# Mutating a nanobody against a Nonomuraea DUF3562 protein

The target was a DUF3562 domain-containing protein from Nonomuraea, possibly just one domain of it. The site comprised two helical stretches and the loop between them.

Target sequence: MAGEASEVFEKQARAQIRAELTSAYGADCTPEQVLEAIDRAWSRFDQVPVREFVPLLAARFAREELRRLMAGPPAPDSA

Starting nanobody: ELQLVESGGGLVQAGGSLTVSCAASGSISSLPWIGWSRQAPGKERELVAYIFGPDEIKYADTVKGRFTISRDNAKNTLYLQMNSLKPEDTAMYYCAALEENSRTGQLELYWGQGTQVTVSG

Numbering is sequential along each chain and follows no antibody scheme. The nanobody's CDR3 lay along target residues Ser43 to Val50, CDR1 and CDR2 faced target Leu57, Arg60 and Phe61, and the framework met target Glu52 and Phe53.

Every structure and outcome here was computed, and none was measured at the bench. Each mutant was compared with its parent, the best design up to that point.

## 1. K58Q/L107Q

K58Q/L107Q was predicted to leave binding about unchanged, so the starting design stayed. Binder Lys58 had sat near the like-charged target Arg60, while binder Leu107 had packed against target Arg44, Phe45 and Phe61. Neither glutamine could be placed reliably. Relief of repulsion may have offset poorer packing.

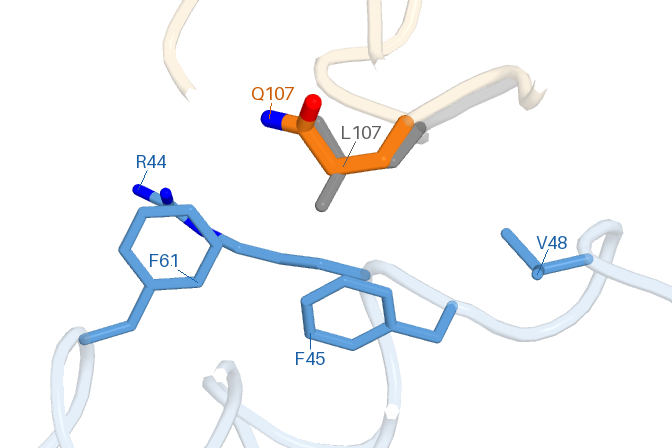
L107Q beside target Arg44, Phe45, Val48 and Phe61, with the old side chain gray, the new one orange and target residues blue. In every panel, a dashed line is a polar contact in that particular model; the text goes by what most predictions agree on, which may be fewer bonds.

## 2. G105Q/Q106H

G105Q/Q106H was probably a neutral change and was not kept. Binder position 105 retained its backbone hydrogen bond to target Arg44. Binder Gln106 had bonded to the target's Ser43 backbone and leaned on Arg44 and Gln47. Histidine bonded to and packed against Gln47 alone, apparently an even trade.

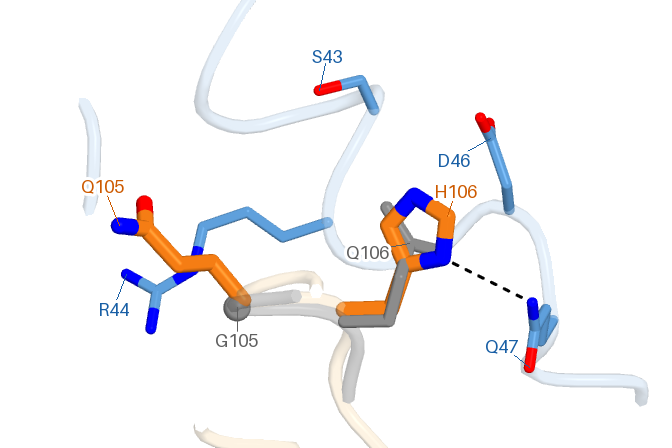
G105Q/Q106H with target Ser43, Arg44, Asp46 and Gln47.

## 3. E100R

Compared with the parent, E100R showed a loss of predicted affinity. Binder Glu100 had formed a salt bridge with target Arg44. The new arginine's position was uncertain, but reversing the charge plausibly turned attraction into repulsion. Glutamate stayed.

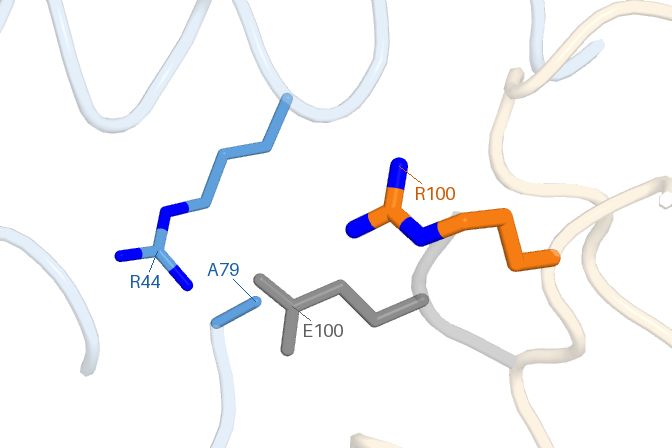
E100R with target Arg44 and Ala79.

## 4. K58S

For K58S, binding was expected to be stronger than the parent's. The lysine had pressed a positive side chain against target Arg60, whereas the short, neutral serine only grazed it. Removing that repulsion probably explained the gain, and this mutant became the parent.

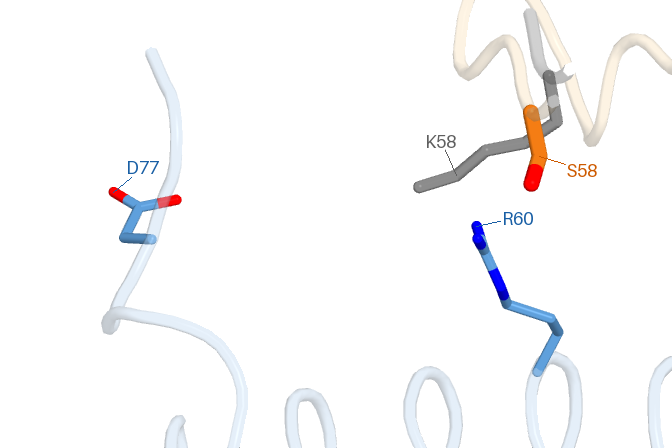
K58S with target Arg60 and Asp77.

## 5. E100R/G105L

Bearing E100R/G105L, the nanobody was predicted to bind far less strongly, and both mutations were dropped. The parent had held target Arg44 through the Glu100 salt bridge and the Gly105 backbone, and neither replacement was modelled with confidence. The charge reversal had already hurt alone, and leucine may have compounded it.

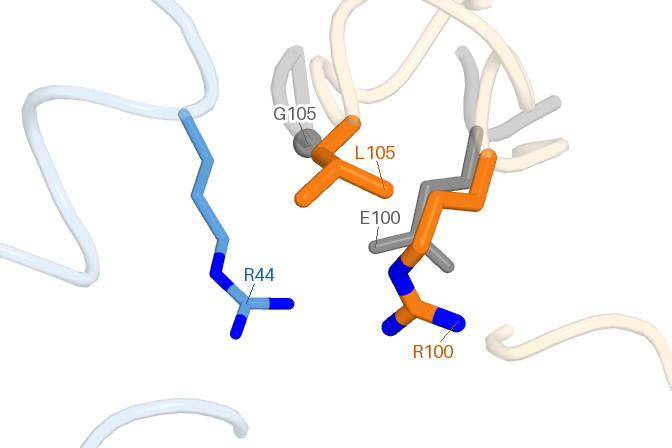
E100R/G105L with target Arg44.

## 6. Y50L/G105E/L107Y

Y50L/G105E/L107Y was predicted to make a much poorer binder and was discarded. Binder Tyr50 had packed against target Leu56 and hydrogen-bonded to Arg60. Binder Gly105 and Leu107 had both engaged target Arg44, the leucine also touching Phe45 and Phe61. With no dependable placement for the new residues, the loss could not be pinned on any one.

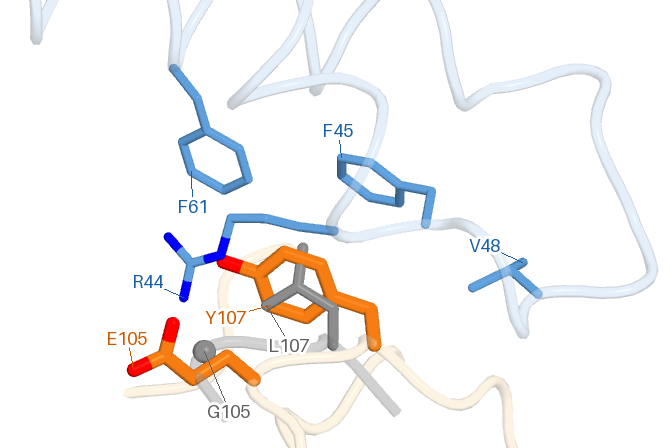
G105E and L107Y with target Arg44, Phe45, Val48 and Phe61.

## 7. E100Y/Q106R/L109I

E100Y/Q106R/L109I gave a far worse predicted binder, so the parent stood. Binder Glu100 had paired with target Arg44, binder Gln106 with the target's Ser43 backbone, and binder Leu109 with target Val48 and Val50. The mutant's contacts were uncertain. Losing the salt bridge was a likely contributor, though not separable from the other changes.

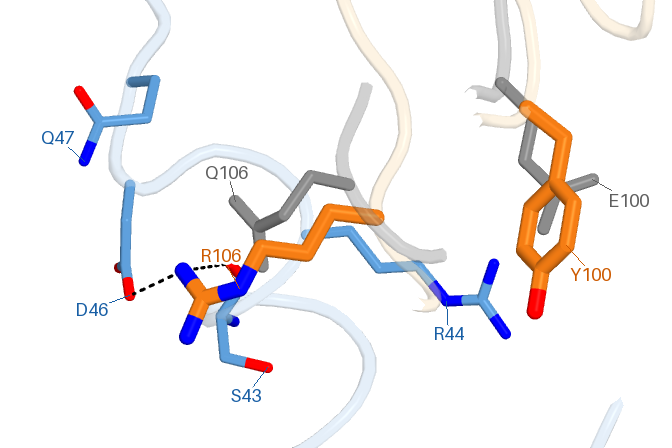
E100Y and Q106R with target Ser43, Arg44, Asp46 and Gln47.

## 8. Q106L

Relative to the parent, Q106L showed essentially no change in computed affinity and was not adopted. Leucine gave up the hydrogen bond to the target's Ser43 backbone, kept the contact with Arg44 and added one with Gln47. That bond therefore seemed dispensable, or replaceable by packing.

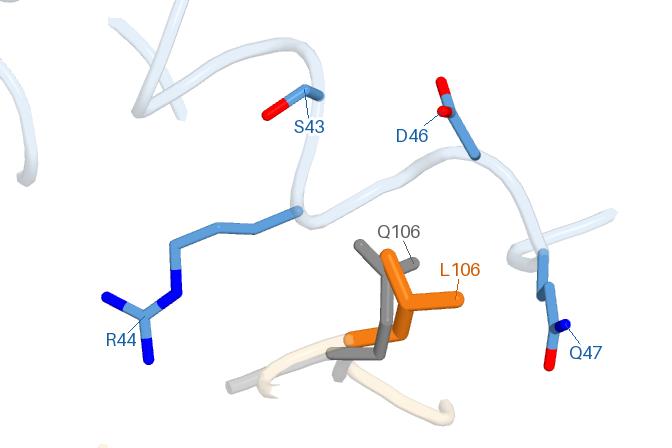
Q106L with target Ser43, Arg44, Asp46 and Gln47.

## 9. L107V

With L107V, binding was expected to be weaker than the parent's. Leucine had shared a backbone hydrogen bond with target Arg44 and nestled against Arg44, Phe45 and Phe61. Valine could not be positioned reliably, but this shorter, beta-branched residue probably filled the space less well. Leucine stayed.

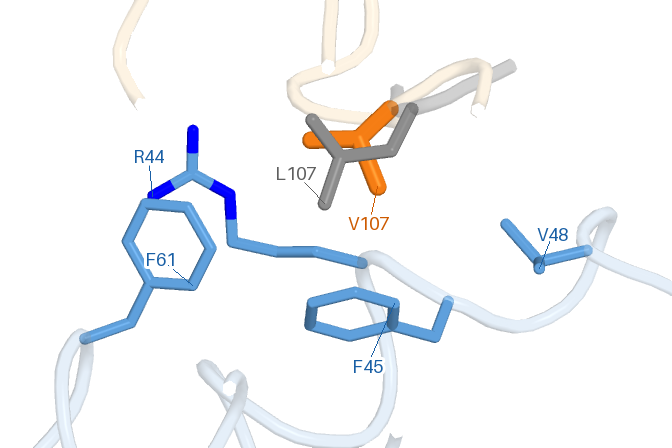
L107V with target Arg44, Phe45, Val48 and Phe61.

## 10. Y50A

Carrying Y50A, the nanobody was predicted to bind less strongly, and the mutation was dropped. Tyrosine had reached both target Leu56 and Arg60. Alanine's placement was uncertain, but a methyl group could hardly replace the ring's packing and offered no hydrogen bond.

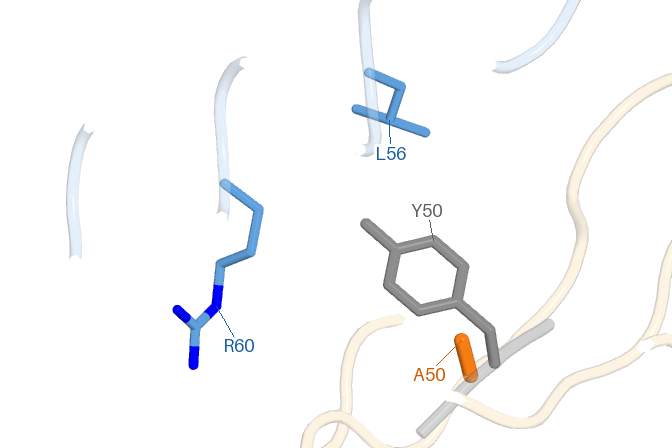
Y50A with target Leu56 and Arg60.

## 11. L98Y

Against the parent, L98Y was predicted to give a poorer binder. Leucine had rested on target Phe45, and the modelling gave no trustworthy arrangement for tyrosine. It may have been too bulky or too polar for that spot, and leucine was retained.

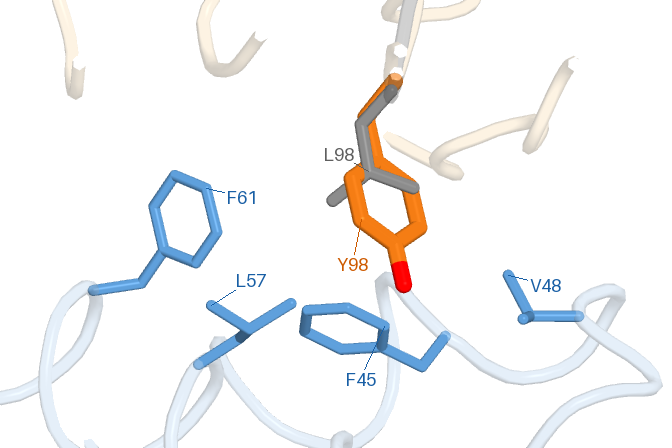
L98Y with target Phe45, Val48, Leu57 and Phe61.

## 12. G105A

G105A was probably neutral and was not carried forward. Alanine preserved the backbone hydrogen bond to target Arg44, as glutamine had in mutant 2, so this contact did not appear to require glycine.

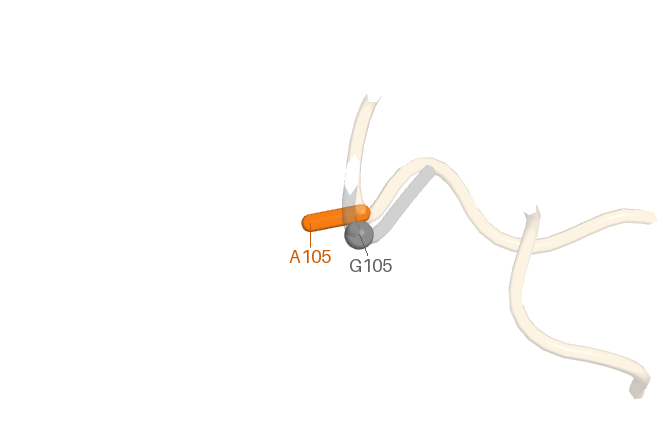
G105A, with no target residue close enough to draw.

## 13. L107F/L109F

Compared with the parent, L107F/L109F showed a gain in predicted affinity and became the new parent. Binder Phe107 kept the backbone bond to target Arg44 and the packing against Arg44, Phe45 and Phe61. Binder Phe109 still covered target Val48 and Val50. The partners were unchanged, so one or both rings presumably fitted the same surface more fully.

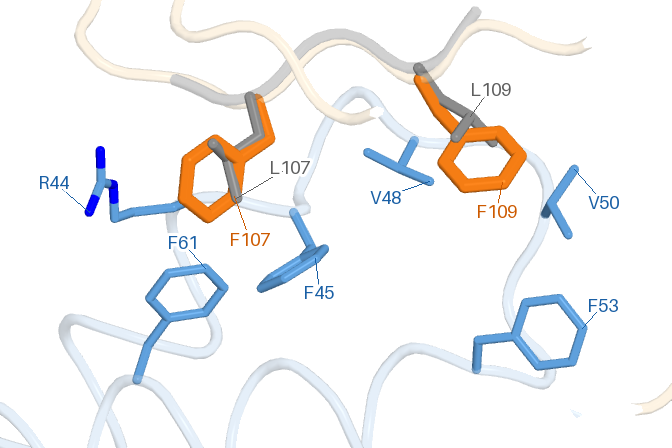
L107F/L109F with target Arg44, Phe45, Val48, Val50, Phe53 and Phe61.

## 14. F107L

For the reversion F107L, binding was expected to be weaker than the parent's. Leucine touched the same target residues, and binder Ser58 even gained a hydrogen bond to target Arg60. This mutant isolated a benefit of binder Phe107, whose ring probably suited the aromatic target Phe45 and Phe61. Phenylalanine stayed.

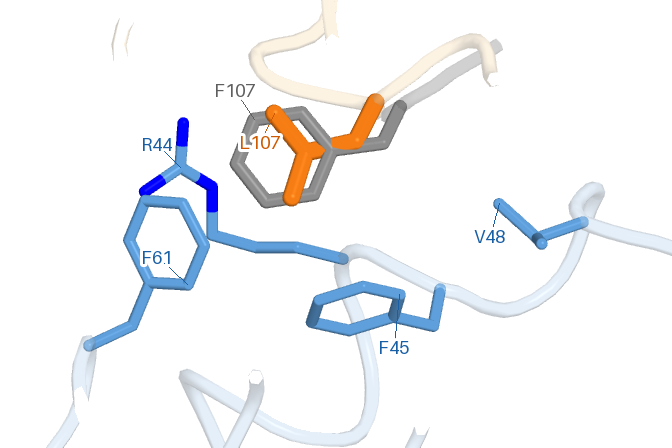
F107L with target Arg44, Phe45, Val48 and Phe61.

## 15. F52W

Bearing F52W, the nanobody was predicted to bind about as strongly as before. Tryptophan kept the contacts with target Arg60 and Phe61 and added Leu57, which binder Leu98 now also touched. The extra contacts brought no evident advantage, and the parent remained.

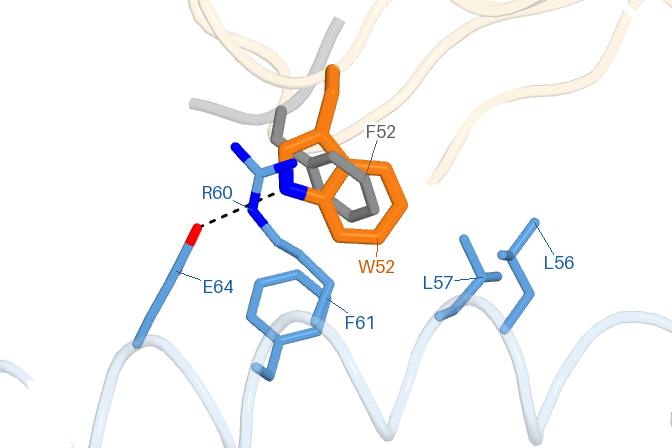
F52W with target Leu56, Leu57, Arg60, Phe61 and Glu64.

## 16. L98V/E100G/F109L

L98V/E100G/F109L was predicted to weaken binding and was set aside. Binder residue 98 exchanged target Phe45 and Phe61 for Leu57, and binder residue 109 kept target Val48 but traded Val50 for Leu57. Glycine abolished the salt bridge to target Arg44. Any of these losses could have contributed.

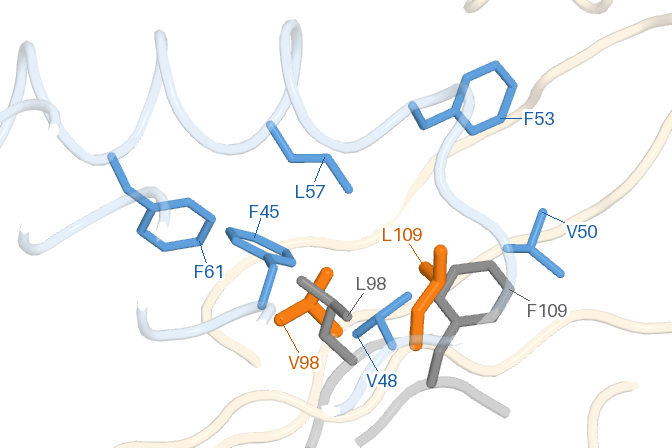
L98V and F109L with target Phe45, Val48, Val50, Phe53, Leu57 and Phe61.

## 17. P54A/Q106K/F109W

P54A/Q106K/F109W gave a better predicted binder, and all three mutations were carried forward. Binder Lys106 kept the bond to the target's Ser43 backbone and the contact with Arg44. It lost target Gln47 and replaced a bond to the Asp46 backbone with a salt bridge to that residue.

Binder Trp109 extended the packing from target Val48 and Val50 to Phe53, while binder position 54 made no stable contact before or after. The new charge pair and the larger ring were both plausible causes, but neither was tested alone.

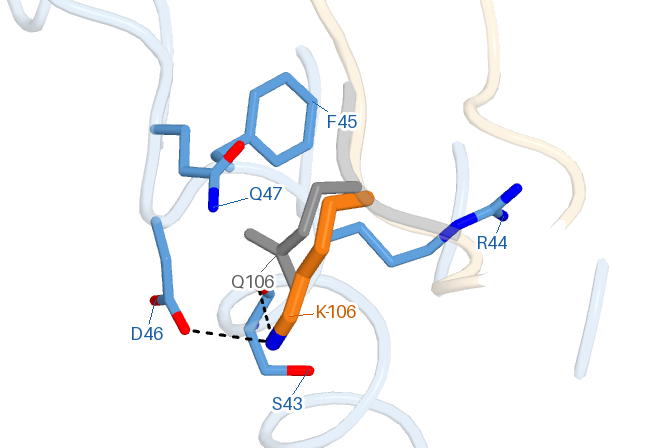
Q106K with target Ser43, Arg44, Phe45, Asp46 and Gln47.

## 18. Y50F

Relative to the parent, Y50F showed higher predicted affinity and was kept. In this parent, binder Tyr50 only brushed target Arg60, whereas phenylalanine settled against target Leu56. A ring without the hydroxyl probably suited that nonpolar neighbour better.

Other contacts shifted too. Binder Phe52 swapped target Glu64 for Leu57, binder Glu56 gained packing against target Arg60, binder Trp109 reached target Pro49, and binder Leu98 lost target Phe61.

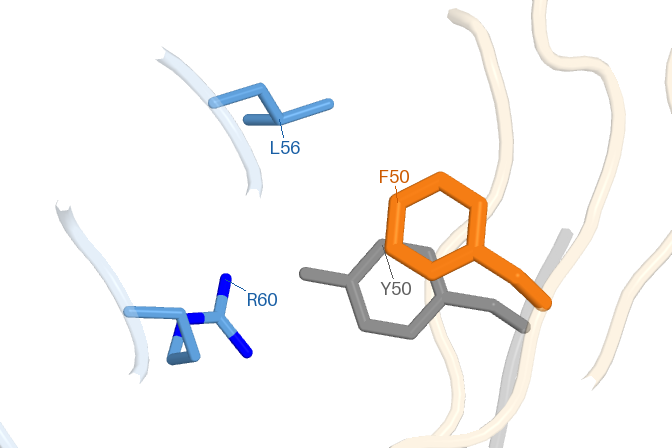
Y50F with target Leu56 and Arg60.

## The best design and what the target favored

Mutant 18 was the best overall. It carried Y50F/P54A/K58S/Q106K/L107F/L109W, ranked far above the start and had a confidently predicted interface.

Final sequence: ELQLVESGGGLVQAGGSLTVSCAASGSISSLPWIGWSRQAPGKERELVAFIFGADEISYADTVKGRFTISRDNAKNTLYLQMNSLKPEDTAMYYCAALEENSRTGKFEWYWGQGTQVTVSG

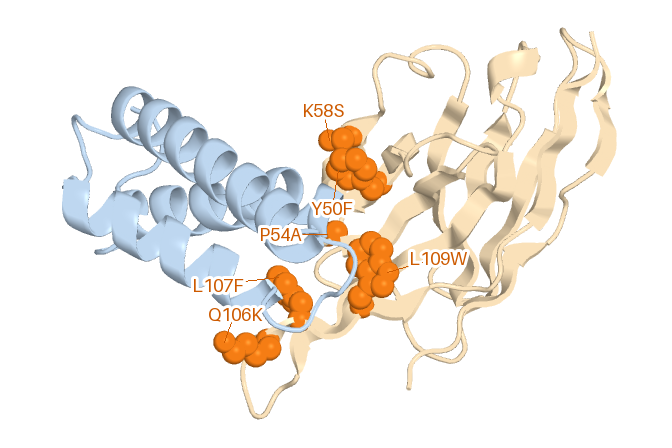
The whole final complex, with the target pale blue, the binder pale orange and side chains differing from the start as orange spheres.

The predictions favored aromatic side chains over the target's hydrophobic patch: phenylalanine at binder position 107 against target Phe45 and Phe61, and at binder position 50 against target Leu56. The best design also laid Trp109 across target Val48, Pro49, Val50 and Phe53, although its own contribution was never isolated. Leucine was preferred to tyrosine at binder position 98, and either phenylalanine or tryptophan served at 52.

Around that patch, the predictions favored compatible charges: binder Glu100 opposite target Arg44, a small neutral residue at binder position 58 beside target Arg60, and possibly binder Lys106 opposite target Asp46. Binder positions 105 and 106 tolerated several side chains. The predictions argued against putting positive charge beside either target arginine, shrinking binder residue 107, or removing the ring at binder position 50.